Side-chain swaps in a nanobody against a bacterial type 1 fimbrial protein

Starting nanobody (VHH): QVQLQESGGGLVQAGGSLRLSCAASGGTISNYAMGWFRQAPGKEREFVAASDWGGDVTYYADSVRGRFTISRDNAKNTVYLEMNSLKPEDTAVYYCAASTAKDLRGRKEEDYDFWGQGTQVTVSS

Target, a bacterial type 1 fimbrial protein: MIKKTLAMILIAGSMFAFAGDGETMDVKGEIVDMSCYVSHGARGEKHAKCAMGCAKKGLPIGVLTESGDLYLIIENHDNADAYAAAKEKAASTVTVQGTVFEKNGMKAIQVAAIIE

Backbone model:
């Protein structure tokens, strides 16, 4: 008889307990305009006006960590105020609290709060 | 190979604060993801908090979020756990842990390669 009962229990628990998948993390970094940063490396105070303008237009924003990791900031329909707060902090260094996802090499954070 | 030593535990009243330290030797903490775990009497060791190599990404168990803060001081080669608004259920032995995996943000004991011996925290009512 196959001993799958014990393995099934362990596999189910382990696979659904992976850290980072659907769990809240705190990501400290600069809020950047994804379009200008990815295509031209535009960031920091020198490009703040552009970043704020692009965010106001609804263009994608991200959080760029000091170590160089980049997370796309995505909106949660049930907490639109958090995304609006992130847009207002374009070019600022903040802590983005949210649920982190990674798919096909793209890292994303569904923002829950902005902590200054 | 890195060696970890926790300190700063003790007895504290509910609502109080403590800061735990984890001093590293034989290795540099900036080369590791660092975590804190705790084990209450009769319970399995559970995840508390973790920080990536750079310190830019942190995450916490739901039971401590908003009350506990993990941080690093690379100059002192030390990781901290600042614990505020302590509750009796926070009573446990607290362990510092380090992982060599570059992208590890794991919450499981098996994700961490090196462990300290633990420091006792007791929160009285």

In the starting design, the binder's CDR2 lay along a target strand, with backbone hydrogen bonds from D56 to target K28 and from T58 to target D26. Binder V57 rested on target V27 and Y71, and binder Y59 on target M25. Three binder arginines formed salt bridges to the target: framework R65 to D26, and CDR3 residues R105 and R107 to D69 and E23, respectively.

All structures and binding effects were computed, and none was measured. Residues are numbered sequentially along each chain, without an antibody scheme. Each mutant was built on and compared with the baseline, the best design up to that point.

1. T58->N + G106->P weakened the modelled interaction. In the baseline, T58 in CDR2 paired with the backbone of target D26, and G106 in CDR3 grazed target A19. The mutant could not be placed reliably on the target. Proline may have restricted a loop that needed glycine's flexibility, but the two effects could not be separated.

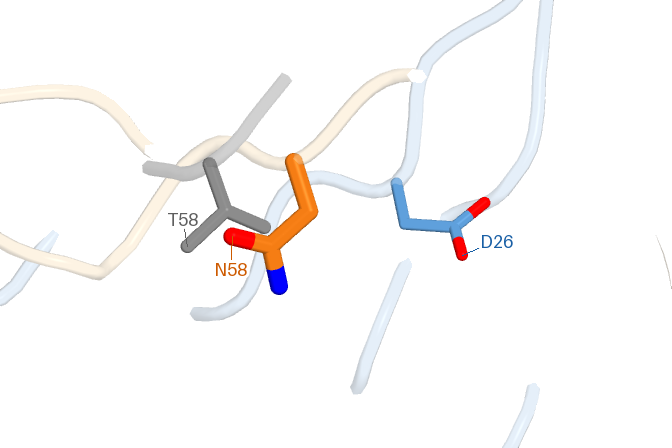
T58->N beside target D26, with the old side chain in gray, the new one in orange and target residues in blue. Throughout, dashed lines are the polar contacts of just the one model drawn; the text counts only contacts that most of the models share.

2. T58->S + K108->R gave a predicted loss. Serine kept the hydroxyl of T58 but lacked its methyl group, and arginine kept the charge of K108, a CDR3 residue that only brushed target S14 and A17. Conservative as both swaps were, no dependable complex emerged, and the old contacts did not show why.

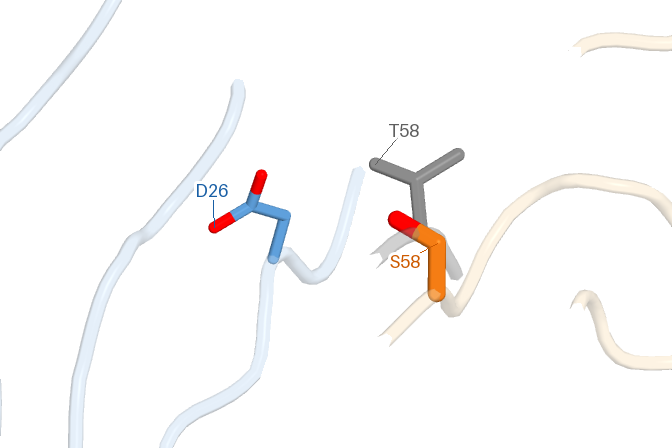
T58->S beside target D26.

3. T58->L was predicted to be deleterious. The binding geometry became uncertain, this time through a single swap. The bond to target D26 used main-chain atoms that leucine also has, so that contact did not explain the result. The baseline remained the starting design.

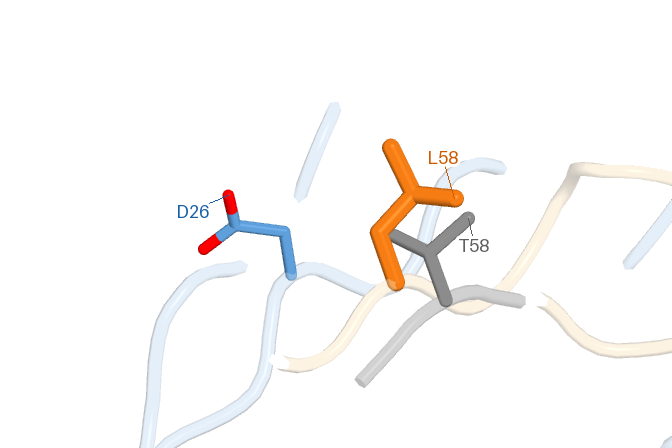
T58->L beside target D26.

4. L104->I strengthened the modelled interaction. Leucine at this CDR3 position had made no consistent contact, whereas isoleucine packed against target M25. Binder R105 also ceased to lie near the like-charged target K107. Moving the side-chain branch closer to the backbone probably gave a better hydrophobic fit to the methionine. I104 was carried forward.

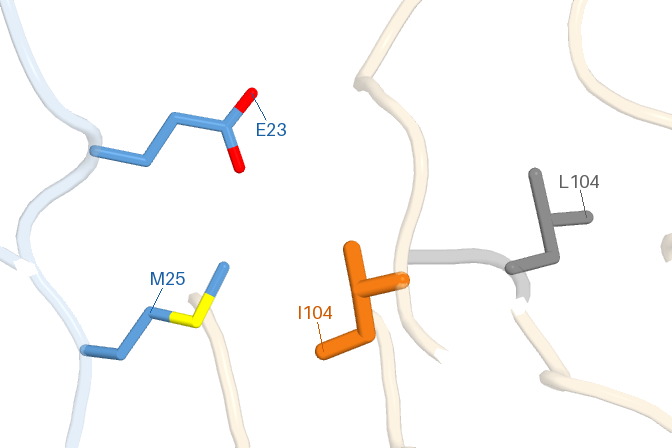
L104->I with target E23 and M25.

5. T58->L, now on the I104 baseline, made the design less likely to bind, by the model. Threonine had still been paired with the backbone of target D26, and the leucine mutant again lacked a trustworthy pose. The added packing in CDR3 was not enough to accommodate this swap.

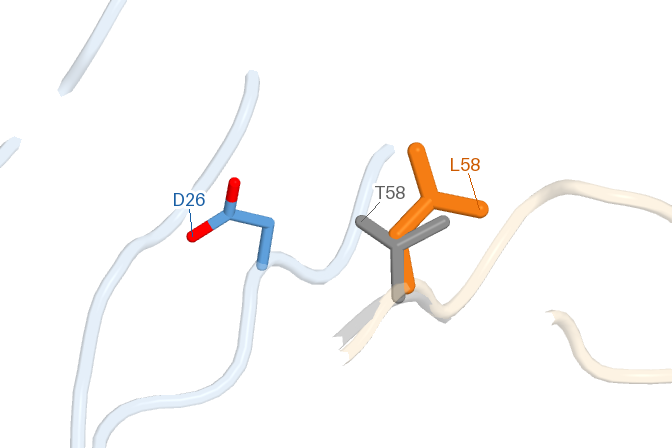
T58->L and target D26.

6. I104->F led to a predicted loss. Isoleucine had rested against target M25, but with phenylalanine the model found no convincing arrangement. Both residues are hydrophobic, which suggested that size or shape mattered here and that a rigid ring fitted poorly.

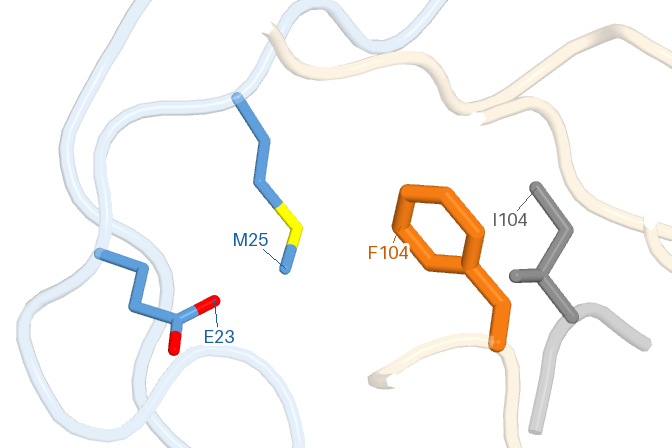
I104->F with target E23 and M25.

7. D56->E + D103->P was predicted to be strongly deleterious. Besides its backbone bond to target K28, D56 had packed on target T65 and hydrogen-bonded to the E66–S67 loop, despite sharing the charge of E66. D103 in CDR3 had lain near target D69 and formed a salt bridge with target K107. The mutant had no reliable pose. Glutamate kept the negative charge on a longer arm, while proline removed the bridging group and constrained the backbone; either could have been responsible.

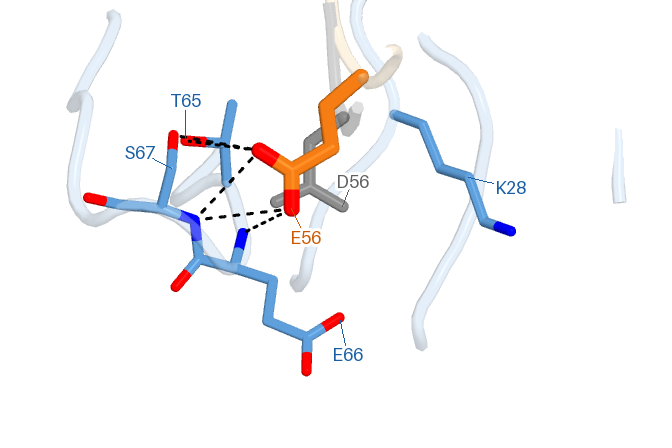
D56->E with target K28, T65, E66 and S67.

8. I104->W weakened the modelled interaction. The packing of isoleucine on target M25 gave way to an ill-defined complex, as it had with phenylalanine. The two aromatic swaps together suggested that this spot suited a compact aliphatic side chain.

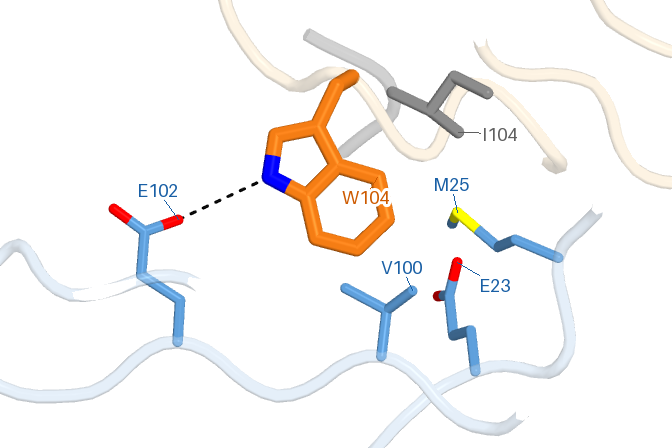
I104->W with target E23, M25, V100 and E102.

9. D56->L caused a large predicted loss. Leucine removed the negative charge next to target E66, but also the side chain's ability to hydrogen-bond to the E66–S67 loop, and the binder could no longer be placed with confidence. A purely nonpolar group appeared to be a poor match for this polar patch.

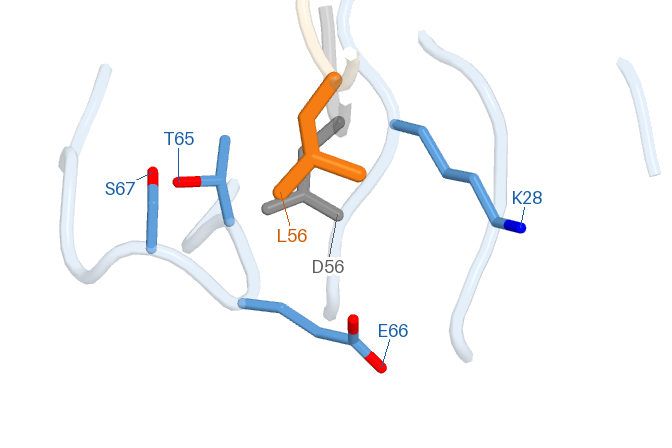
D56->L with target K28, T65, E66 and S67.

10. G54->S was predicted to be neutral. Glycine and serine at this CDR2 position both made only glancing contact with target S67. There seemed to be room for a small side chain but little for it to do, and the baseline kept G54.

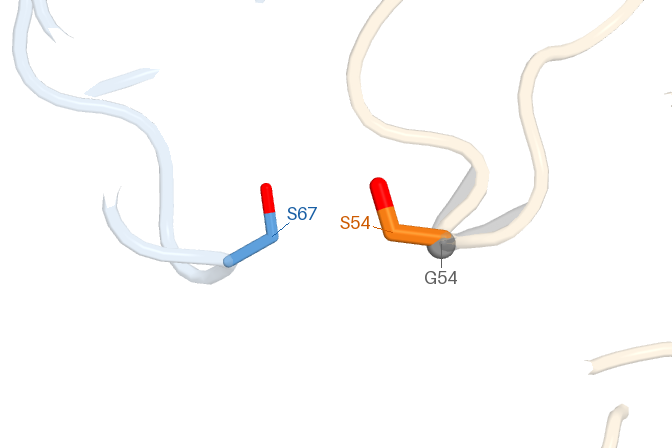
G54->S near target S67, with the old binder laid onto the new pose.

11. W53->S + G54->S left the modelled interaction about the same. The packing of binder W53 on target S67 disappeared, as did that of binder V57 on target Y71, while position 54 still only grazed S67. Since G54->S alone had been neutral, the tryptophan apparently contributed little on this baseline. Neither swap was kept.

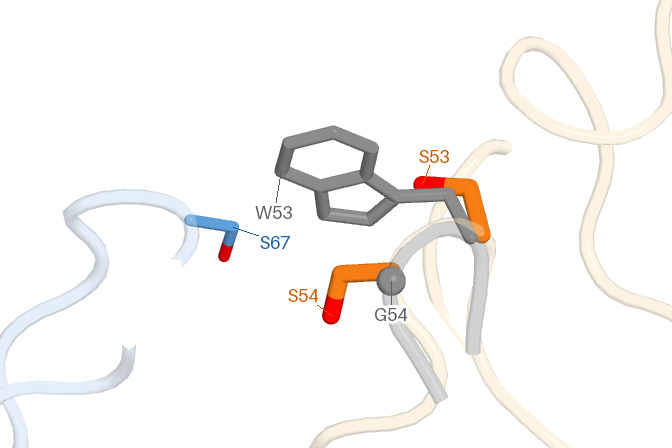
W53->S + G54->S near target S67, with the old binder laid onto the new pose.

12. D56->Y + Y59->M gave a predicted gain. Y56 retained the backbone bond to target K28, extended its packing from target T65 to E66 and S67, and hydrogen-bonded to E66 without aspartate's charge repulsion. Unlike leucine, tyrosine offered a polar group as well as a broad surface, which may explain why it suited this loop. Binder M59 packed on target E23 and M25, just as Y59 had in the baseline. The contacts therefore pointed toward position 56, although neither swap was tested alone. Both entered the baseline.

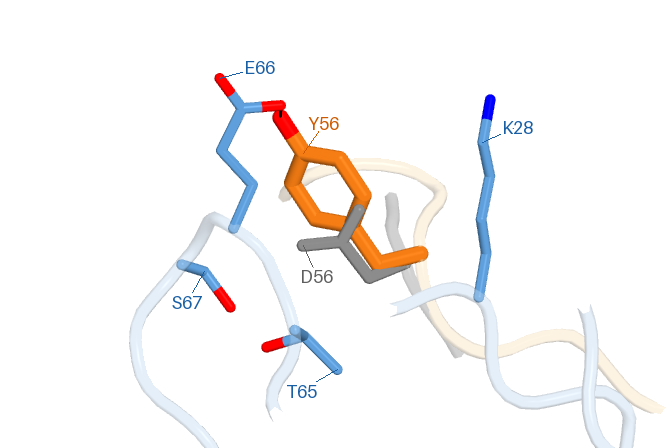
D56->Y with target K28, T65, E66 and S67.

13. D111->G made the design more likely to bind, by the model. The CDR3 aspartate had only skimmed target A19, and glycine made no lasting contact, so the contacts did not account for the gain. Removing a negative charge near an acidic surface, or freeing the loop, might have helped. G111 was retained.

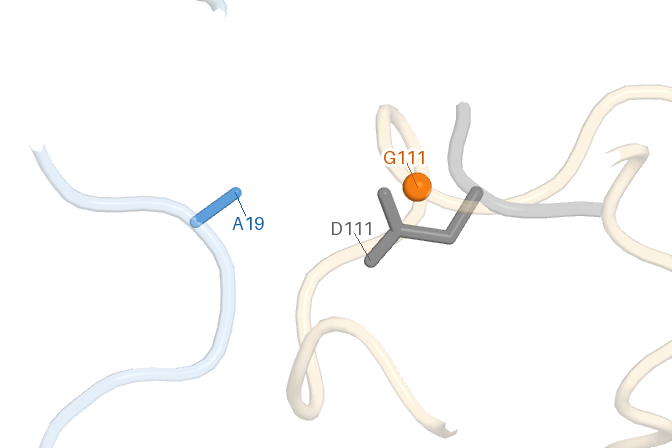
D111->G near target A19.

14. T58->L + S99->Q was predicted to be beneficial. L58 preserved the backbone bond to target D26, neither serine nor glutamine at CDR3 position 99 touched the target consistently, and binder R107 gained packing on target E23. T58->L alone had twice produced a predicted loss, so its effect may have depended on Q99 or on the swaps adopted since. Neither residue could be credited separately, and both were carried forward.

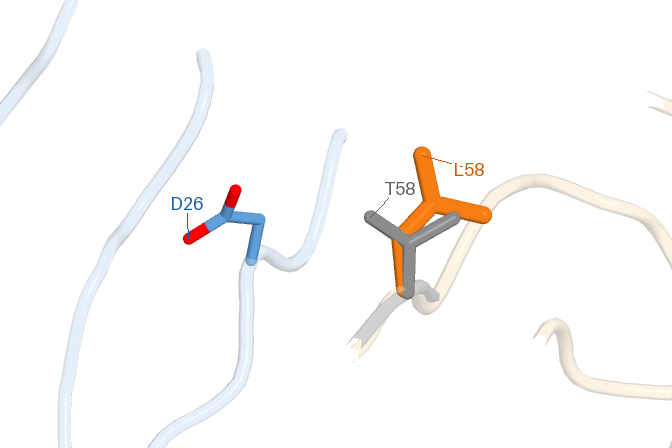
T58->L next to target D26.

15. G106->A + R107->K made the modelled interaction much weaker. Binder R107 had packed on target E23 and formed a salt bridge with it, whereas lysine scarcely reached it. The light contact of position 106 shifted from target G20 and E23 to A19. Three further links vanished: the hydrogen bond from binder W53 to target D69, the salt bridge from binder D103 to target K107, and the backbone bond from binder R105 to target G20. Losing arginine's broad charged group or glycine's flexibility may have displaced CDR3, and the pair was discarded.

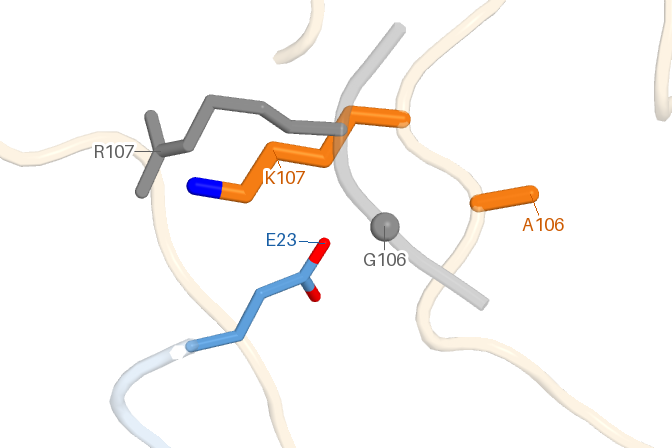
G106->A + R107->K with target E23.

The best design overall was mutant 14, which carried D56->Y + T58->L + Y59->M + S99->Q + L104->I + D111->G. Its interface was modelled with confidence, and it showed a large predicted gain over the start.

Final sequence: QVQLQESGGGLVQAGGSLRLSCAASGGTISNYAMGWFRQAPGKEREFVAASDWGGYVLMYADSVRGRFTISRDNAKNTVYLEMNSLKPEDTAVYYCAAQTAKDIRGRKEEGYDFWGQGTQVTVSS

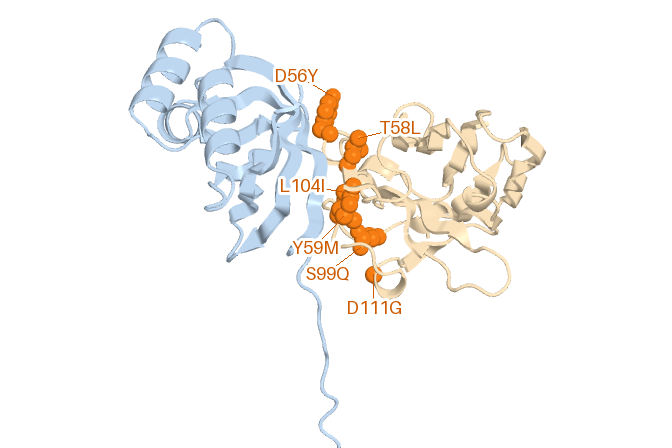
The final complex, with the target in pale blue, the binder in pale orange and side chains that differ from the start as orange spheres.

For this target, the predictions favored a CDR2 paired through the backbone of binder positions 56 and 58 with target K28 and D26. At 56 they favored tyrosine, seen together with M59, which could both cover and hydrogen-bond to the target's T65–S67 stretch. Target M25 was the hydrophobic center, contacted by binder V57, M59 and I104, and isoleucine was the best of the residues tried at 104. Around it, the best design kept salt bridges from binder R65, D103 and R107 to target D26, K107 and E23, respectively, though none was tested in isolation. Positions 53 and 54 tolerated serine, and glycine was preferred to aspartate at 111.

The predictions disfavored aromatic rings at 104 and leucine at 56. They also argued for caution with glutamate at 56, proline at 103, replacement of G106 and lysine at 107, each seen only in a paired swap. Position 58 appeared to depend on context, so a swap there is best judged on the design that will carry it.